# Tuning a nanobody against isonitrile hydratase

The starting design is a nanobody modelled against a bacterial isonitrile hydratase, with its CDR3 loop lying along a target helix and its CDR1 and CDR2 loops resting on a strand. All structures and binding outcomes here come from computer prediction, not laboratory measurement.

Target sequence: MRIAFLLFPALTQLDLTGPAQVLARLGGDARLDLVWRSLDPVMTDAGFAILPTATFDDVKAADLLCIPGGIGVNAVIADDDAMTWVERVGTDASWVTSVCTGSLILGAAGLLRGHRATSHWAWREMLPLFGAIPTAERVVVDRNRVTGGGVTAGIDFALSLTALLRGEDHARAVQLSMEYDPAPPFDAGSPSRAGKALVADFQARMARLAPGREEELRALASKRGFAAL

Starting design: QVQLQESGGGLVQPGGSLRLSCTASESTVRFLYAGWYRQISGKERELVARIIAGSGLSDYSDSVKGRFTITRDNTKNTVYLQMNSLKRGDTAVYYCNAILAEDYITFMIWGQGTQVTVSS

In silico complex, binder last:
Amino acid sequence: MRIAFLLFPALTQLDLTGPAQVLARLGGDARLDLVWRSLDPVMTDAGFAILPTATFDDVKAADLLCIPGGIGVNAVIADDDAMTWVERVGTDASWVTSVCTGSLILGAAGLLRGHRATSHWAWREMLPLFGAIPTAERVVVDRNRVTGGGVTAGIDFALSLTALLRGEDHARAVQLSMEYDPAPPFDAGSPSRAGKALVADFQARMARLAPGREEELRALASKRGFAAL
Amino acid sequence: QVQLQESGGGLVQPGGSLRLSCTASESTVRFLYAGWYRQISGKERELVARIIAGSGLSDYSDSVKGRFTITRDNTKNTVYLQMNSLKRGDTAVYYCNAILAEDYITFMIWGQGTQVTVSS
């Protein structure tokens, strides 16, 4: 089984490394590739780089495609070579998956039309741009599309995916092996729990620091032939 | 709104030197990493040099290795590209690109570009 993660500049590294750690424990003949256009280091949003294991030319098909998110998502959607690779691999993959804003890349590739899907909470309502049905759950399974919420949800997502691939007993063993039993010290991990003031502050900071991300995404959707909603 | 202010471009003779600067407009942000890219007329934008702000670890394209040096001054929120032994083939628009942090938010921006012209 070939598992291909898209690796791209300014991704949120945990969107990839979280699920990759889980899926590395699938066992059998499963193998992971981190795929970019070259083998040069790819800078993440955390101030360090990740080395690809393969290029777009090396990986022409995969059994499972996983797309992480991050501040580099719009740049990927604007990248014709990257999008061609995502479309090709995703069309033939047995499982088409994402974490965080990676679902926007899947959507822009035409892979989420008519599917229930999720994303990072701040971006989930952009999914209809691509004909997807936004669903406020940490992990959404719709046929062979499996989408996880923001960042840490990638671990939950990958455990759910492990259960689909290898059964619940294997997934429970992987969960134990990782000691995945979260005890967060605070309760601000979602908009409803964080409260309106903290959510509003986060959104205001994003608008000031990264203005025009939503407008750019709408323009990219239009350029790729998606109708305005 | 945070911007990258680029400066230091201009006209220079072959074999000459220029120093490009890229400064973040707000004191509340810090570089996580930065890079210089260039677009030679008729070609796609290409990486020239990059630096991890914390460690100072840097990397260069083969075409500039040994002639260009990227550095940072975190106290001035500035990244520099020292360009020595300039060649006509270095003529391009040079762009700063950075991943920045303010508090718990990370984001990426591009500078507007600065022209470097190497000619007799």

Numbering is sequential along each chain and follows no antibody scheme. The binder's Glu102, Asp103, Tyr104, Ile105 and Phe107 meet the helix between target Asp201 and Leu209. At the strand, binder Tyr33 and Ile52 lean on target Met43, while binder Arg50 reaches target Pro41 in the adjoining loop.

## 1. R50W+D103S

Q: Is R50W+D103S favourable or unfavourable for binding?

A: Favourable, by prediction, and this candidate becomes the baseline, the design on which further mutations are made. In CDR2, Arg50 hydrogen-bonds to the backbone of target Pro41, which Trp50 only grazes. In CDR3, Ser103 gives up the salt bridge from Asp103 to target Arg205, but binder Glu102 takes over that pairing. The handover may make the aspartate dispensable, though neither mutation can be credited separately.

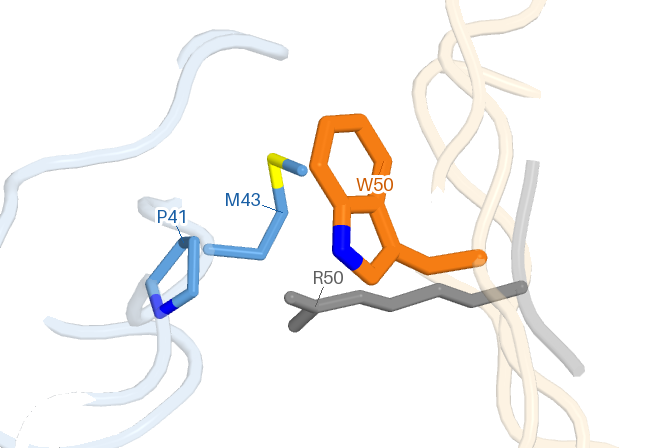
R50W beside target Pro41 and Met43, with the old side chain gray, the new one orange and target residues blue. These views use one predicted model apiece and draw its polar contacts as dashes; only those that persist from model to model count as bonds in the text.

## 2. L32V

Q: Would ordering L32V give a better binder than the baseline?

A: No, it is predicted to be equivalent, so the baseline stays. Leu32 in CDR1 rests against target Gly47, whereas the shorter valine only brushes Asp45, Ala46 and Gly47. Binder Ile99 gains contact with target Ile71, so small losses and gains may cancel.

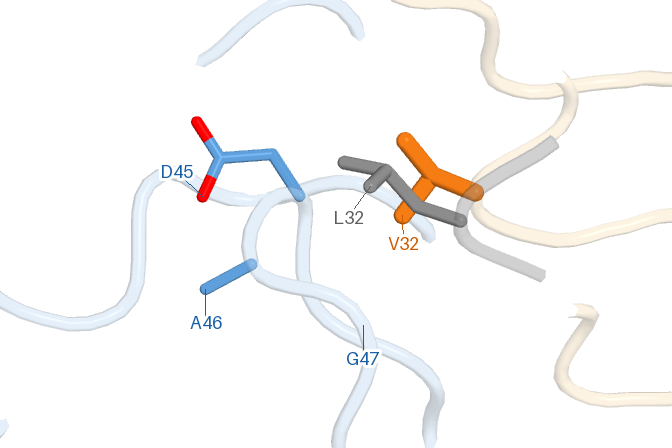
L32V beside target Asp45, Ala46 and Gly47.

## 3. Y104R+F107L

Q: Is Y104R+F107L likely to make the binder stickier?

A: No, it is predicted to be far less sticky and is dropped. In the baseline's CDR3, Tyr104 hydrogen-bonds to target Asp201 and lies against Arg205, while Phe107 meets target Leu209. The candidate cannot be placed reliably, so its contacts are unknown. Removing aromatic rings and putting a positive charge near Arg205 are both plausible costs.

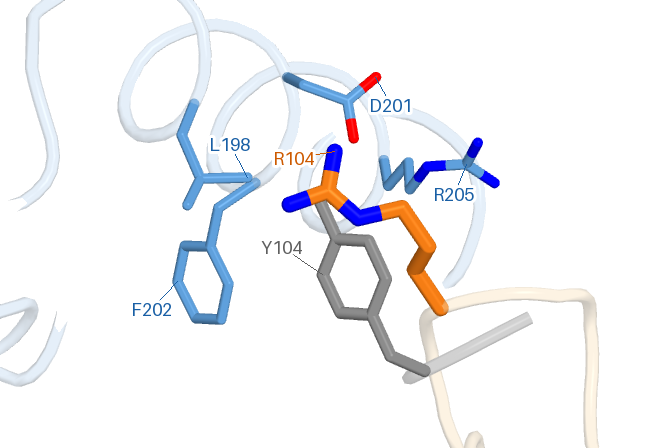
Y104R laid onto the baseline's pose, with target Leu198, Asp201, Phe202 and Arg205.

## 4. Y33F+Y104H

Q: What would you expect from Y33F+Y104H?

A: Expect weaker binding, so the baseline is unchanged. In CDR1, Phe33 touches target Met43 just as the tyrosine does. In CDR3, His104 stays against target Arg205 but lacks the hydrogen bond to Asp201, perhaps because histidine is shorter than tyrosine. That is the visible loss, although a cost from Y33F cannot be excluded.

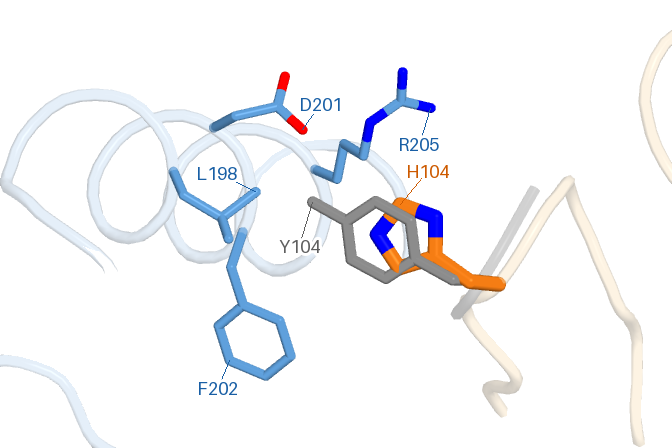
Y104H with target Leu198, Asp201, Phe202 and Arg205.

## 5. L32V+Y33N+I105F

Q: Does L32V+Y33N+I105F show enhanced affinity over the baseline?

A: Yes, predicted affinity is enhanced, and all three mutations carry forward. Val32 again sits loosely by target Asp45 to Gly47. Asn33 keeps the tyrosine's contact with target Met43 and adds a hydrogen bond to the Thr44 backbone. In CDR3, Phe105 meets the same target residues as isoleucine: Phe202, Arg205, Met206 and Leu209. Its ring may cover this largely hydrophobic patch more fully, but its share of the gain is unknown.

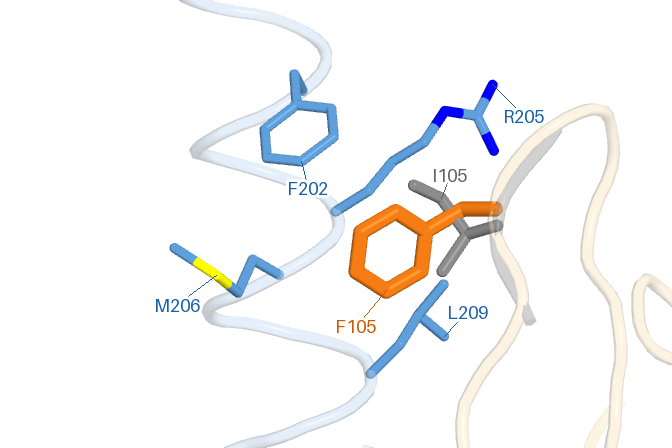
I105F among target Phe202, Arg205, Met206 and Leu209.

## 6. Y104Q+F105Y+F107V

Q: Does Y104Q+F105Y+F107V leave binding intact?

A: No, it severely impairs predicted binding and is set aside. The baseline's Tyr104, Phe105 and Phe107 together cover the target helix from Asp201 to Leu209, and no trustworthy pose emerges for the candidate. Glutamine and valine each remove a ring, while tyrosine brings a hydroxyl to a greasy patch. Any of these could spoil the fit.

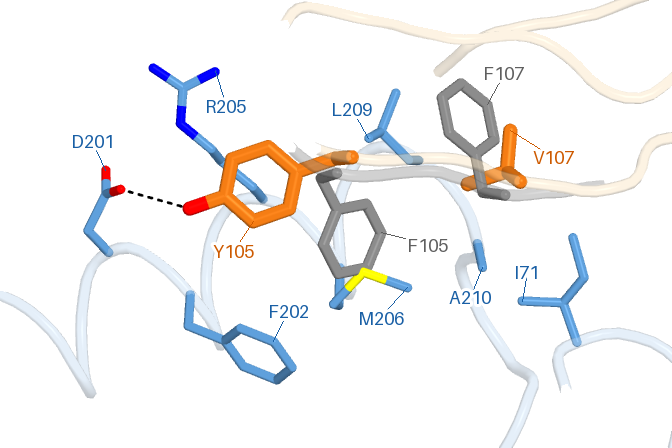
F105Y+F107V with target Ile71, Asp201, Phe202, Arg205, Met206 and Leu209.

## 7. A34I+D59E

Q: Is A34I+D59E favourable or unfavourable for binding?

A: Favourable in the model, making this the new baseline. Position 34 in CDR1 has no stable target contact as either alanine or isoleucine. In CDR2, Glu59 just reaches target Pro41, while Asp59 has no lasting partner. Elsewhere, the binder's framework Glu44 gains contact with target Arg37 and Asp79 and hydrogen-bonds to the Asp80 backbone, while binder Asn33 loses its bond to target Thr44. The nanobody may settle a little differently, since the mutated residues' own contacts hardly explain the gain.

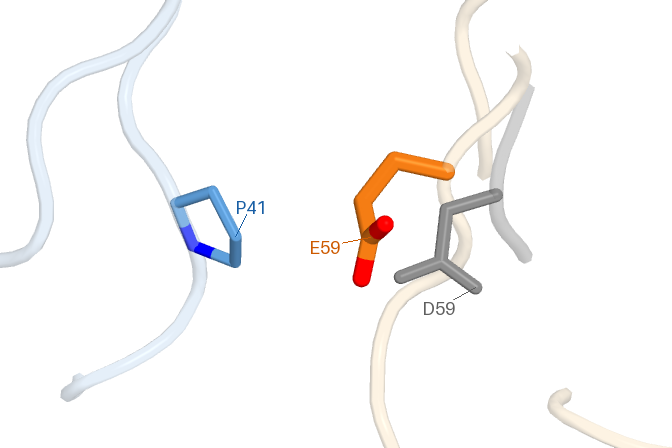
D59E beside target Pro41.

## 8. I99F+Y104H

Q: Would ordering I99F+Y104H give a better binder?

A: No, the prediction is a much worse binder, and the baseline holds. In CDR3, Ile99 touches target Ala10 and Asp45, and Phe99 adds Met43 and Thr44. His104 retains target Arg205 but loses the tyrosine's contacts with Asp201 and Phe202, hydrogen bonds included. Binder Glu44 also lets go of the target. More contact at one position evidently does not guarantee a better interface.

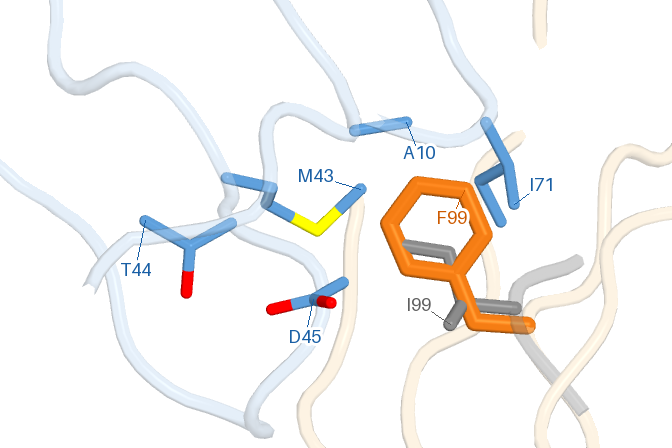
I99F with target Ala10, Met43, Thr44, Asp45 and Ile71.

## 9. E102L+S103T+Y104G

Q: Is E102L+S103T+Y104G likely to make the binder stickier?

A: No, it is modelled as far less sticky and is not kept. Leu102 still touches target Leu209 but cannot form the glutamate's salt bridges to Arg205 and Arg208. Gly104 has no side chain to replace the tyrosine's hold on the helix. Thr103 gains a backbone hydrogen bond to target Arg205, which serine only skims, but this appears to be poor compensation.

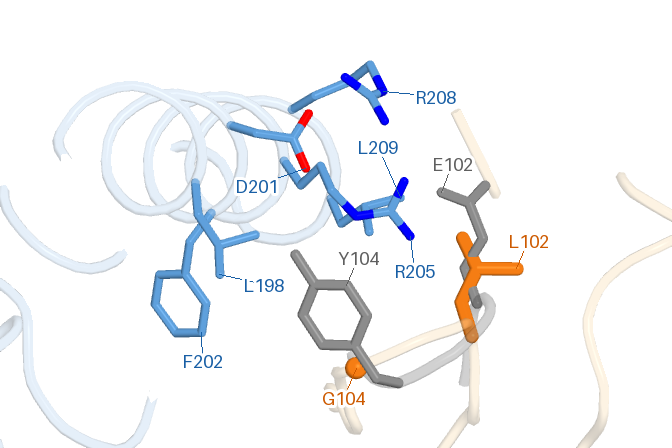
E102L+Y104G with target Asp201, Phe202, Arg205, Arg208 and Leu209.

## 10. N33V+E102D

Q: What would you expect if N33V+E102D were applied?

A: Expect much weaker binding, so neither mutation is retained. Val33 preserves contact with target Met43. Asp102 keeps the contact with target Leu209 and the salt bridges to Arg205 and Arg208, even adding a backbone hydrogen bond to Arg205. These local contacts do not explain the drop. Elsewhere, binder Ile99 gains target Ile71 while binder Glu44 loses its partners, which suggests a change in how the nanobody sits.

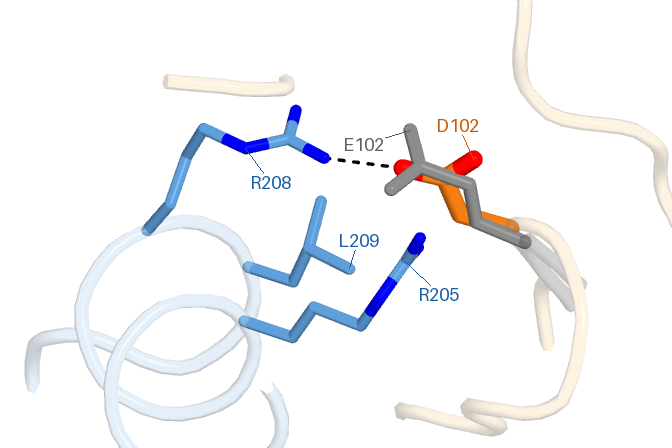
E102D beside target Arg205, Arg208 and Leu209.

## 11. T106K

Q: Does T106K show enhanced affinity over the baseline?

A: Yes, computed affinity rises, and Lys106 joins the baseline. Thr106 in CDR3 makes only glancing contact with target Asp45 and Ile71, whereas lysine hydrogen-bonds to the Asp45 backbone. Its length and positive charge plausibly suit this acidic spot on a target loop. As the only mutation, it earns the credit, even though binder Tyr104 loses its hydrogen bond to the backbone of target Phe202.

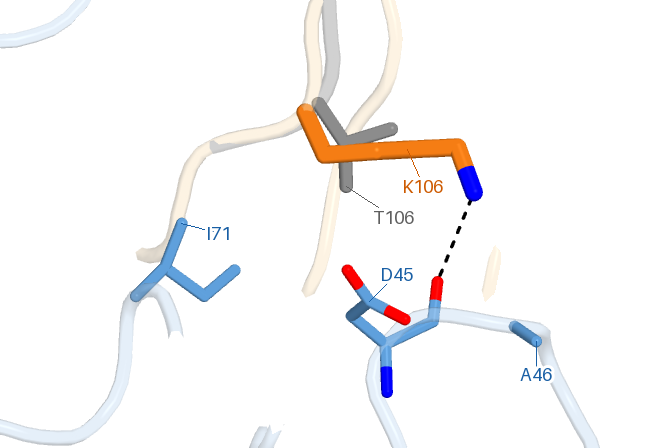
T106K with target Asp45, Ala46 and Ile71.

## 12. V32L+W50R+S103D

Q: Does V32L+W50R+S103D leave binding intact?

A: No, restoring these starting residues greatly impairs predicted binding, and the baseline stands. The baseline's Trp50 now nestles against target Pro41, Met43 and Ala49, while its Val32 and Ser103 touch the target only lightly. The candidate's placement is too uncertain to show new contacts. A charged arginine may suit that nonpolar patch poorly, but the other mutations could contribute.

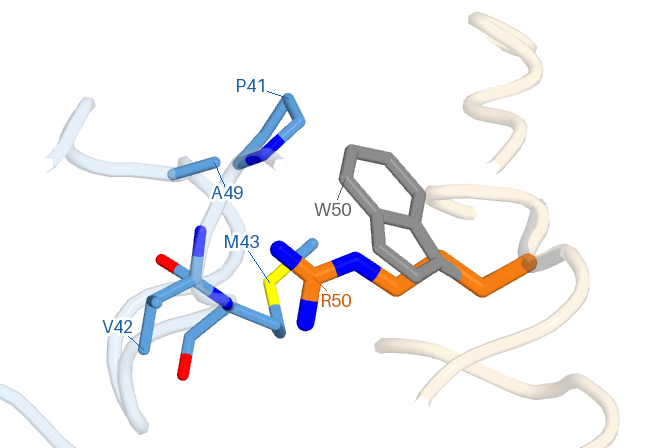
W50R laid onto the baseline's pose, with target Pro41, Val42, Met43 and Ala49.

## 13. V32L+N33Y+F105I

Q: Would ordering V32L+N33Y+F105I improve on the baseline?

A: No, this reversal of candidate 5 is predicted to bind far worse and is discarded. Leu32 still skims target Asp45 and Gly47, Tyr33 meets target Met43, and Ile105 keeps the phenylalanine's helix partners. Binder Glu44, however, detaches from target Arg37, Asp79 and Asp80. With the local partners so similar, side-chain shape may matter through its effect on the whole binder's seating.

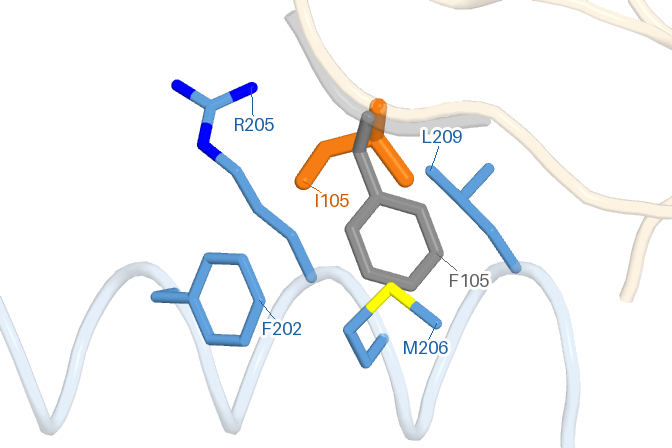
F105I among target Phe202, Arg205, Met206 and Leu209.

## 14. V29Q+I52L+F105L

Q: Is V29Q+I52L+F105L likely to make the binder stickier?

A: No, the model makes it much less sticky, so the baseline remains. There, Val29 in CDR1 grazes target Leu209, Ile52 in CDR2 rests on target Met43, and Phe105 covers the helix's hydrophobic patch. No dependable pose is found for the candidate. Both leucines preserve hydrophobic character, so their shape, or the polar glutamine, may be the problem.

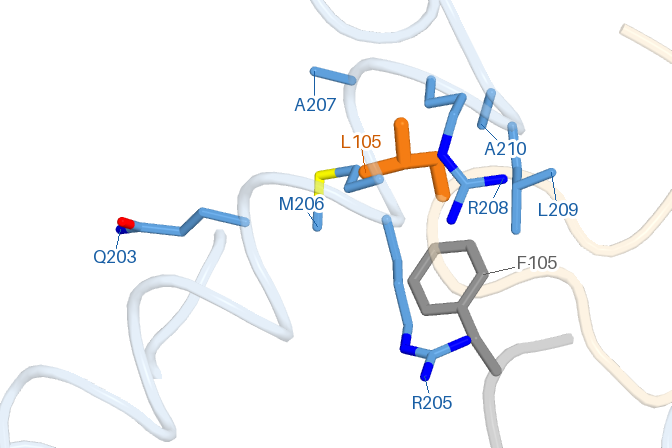
F105L laid onto the baseline's pose, with target residues including Arg205, Met206, Arg208 and Leu209.

## 15. I52R+Y104W

Q: What would you expect from I52R+Y104W?

A: Expect weaker binding, and the candidate is left behind. Arg52 trades the isoleucine's contact with target Met43 for contact with Phe48 and a hydrogen bond to the Gly47 backbone. Trp104 stays against target Phe202 and Arg205 but lacks the bond to Asp201, and binder Phe105 loses touch with Phe202. A larger ring may be no substitute for the tyrosine hydroxyl, though I52R could also be responsible.

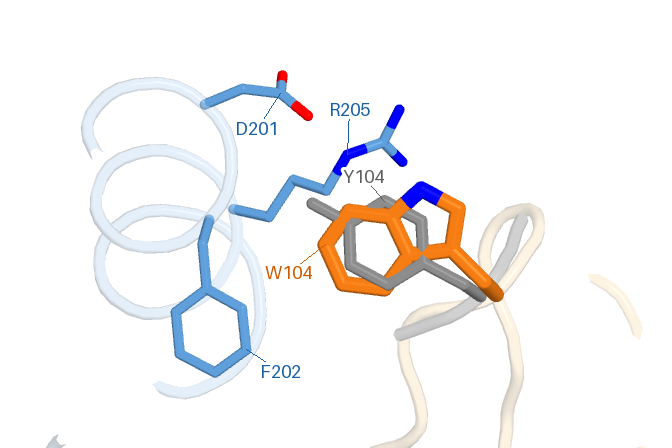
Y104W beside target Asp201, Phe202 and Arg205.

## 16. V32L+W50R

Q: Does V32L+W50R show enhanced affinity over the baseline?

A: No, predicted affinity is sharply diminished, and the pair is rejected. Arg50 keeps target Met43 but loses the tryptophan's contacts with Pro41 and Ala49, while Leu32 lacks even the valine's light touch on the target. The binder shifts, and its Glu44 leaves target Arg37 and Asp79. Leucine and valine look equivalent at position 32 in candidate 2, so W50R is the likelier cause, although that comparison uses an earlier baseline.

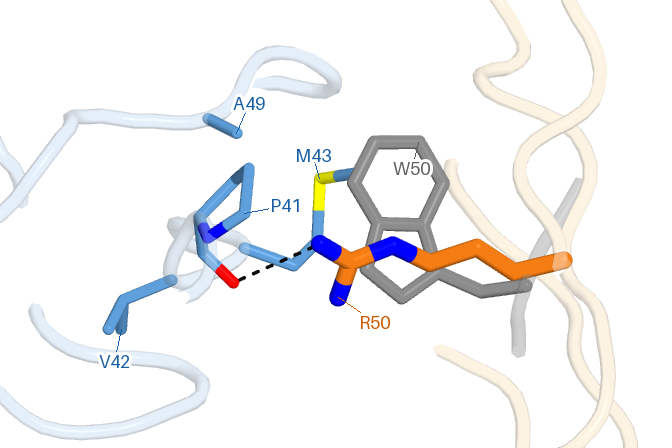
W50R with target Pro41, Val42, Met43 and Ala49.

## 17. Y104R+F105L

Q: Does Y104R+F105L leave binding intact?

A: No, modelled binding is badly impaired, and the baseline is retained. Tyr104 supplies the hydrogen bond to target Asp201 and, with Phe105, covers target Phe202, Arg205, Met206 and Leu209. The candidate yields no reliable arrangement to inspect. As in candidate 3, lost aromatic surface and a positive charge near Arg205 are reasonable suspects.

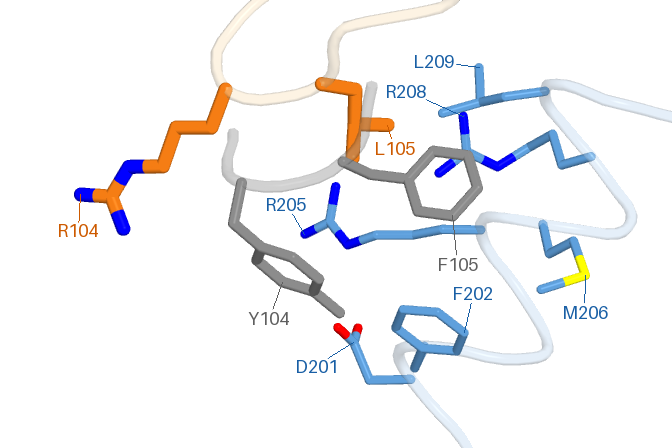
Y104R+F105L laid onto the baseline's pose, with target Asp201, Phe202, Arg205, Met206, Arg208 and Leu209.

## The resulting design

The best design is candidate 11, which carries L32V+Y33N+A34I+R50W+D59E+D103S+I105F+T106K. It is predicted to bind far better than the starting design, and its interface is modelled with confidence.

Final design: QVQLQESGGGLVQPGGSLRLSCTASESTVRFVNIGWYRQISGKERELVAWIIAGSGLSEYSDSVKGRFTITRDNTKNTVYLQMNSLKRGDTAVYYCNAILAESYFKFMIWGQGTQVTVSS

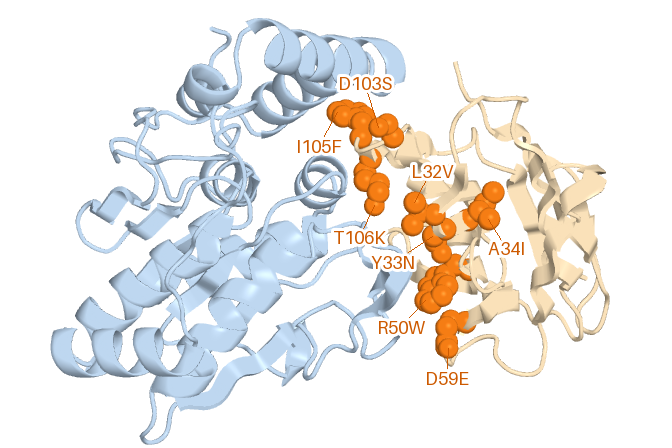
The whole final complex, with the target pale blue, the binder pale orange and side chains that differ from the start as orange spheres.

## What this target wants from a binder

Along the target helix, the predictions favour an acid followed by aromatic rings in CDR3. Binder Glu102 pairs with target Arg205 and Arg208, Tyr104 hydrogen-bonds to target Asp201, and Phe105 and Phe107 cover the hydrophobic face running from target Phe202 to Leu209.

Around the target strand, they favour broad nonpolar contact, with binder Trp50 over target Pro41, Met43 and Ala49, and binder Ile52 and the compact Asn33 also against Met43. Lysine at binder position 106, reaching the backbone of target Asp45, is the one gain shown in isolation. The binder's hydrophobic Ile99 and Met108 meet target Ala10 and Ile71, respectively. Contact from framework Glu44 accompanies the best designs, though it lies near like charges at target Asp79 to Asp81 and its own value is untested.

The predictions argue against replacing binder Tyr104, changing Glu102 to leucine or aspartate, shrinking Phe105 or Phe107, and returning arginine to position 50. These warnings all come from combined mutations, so individual blame is uncertain. Even conservative swaps deserve caution, because a candidate can keep nearly the same local partners and still be predicted to bind much more weakly.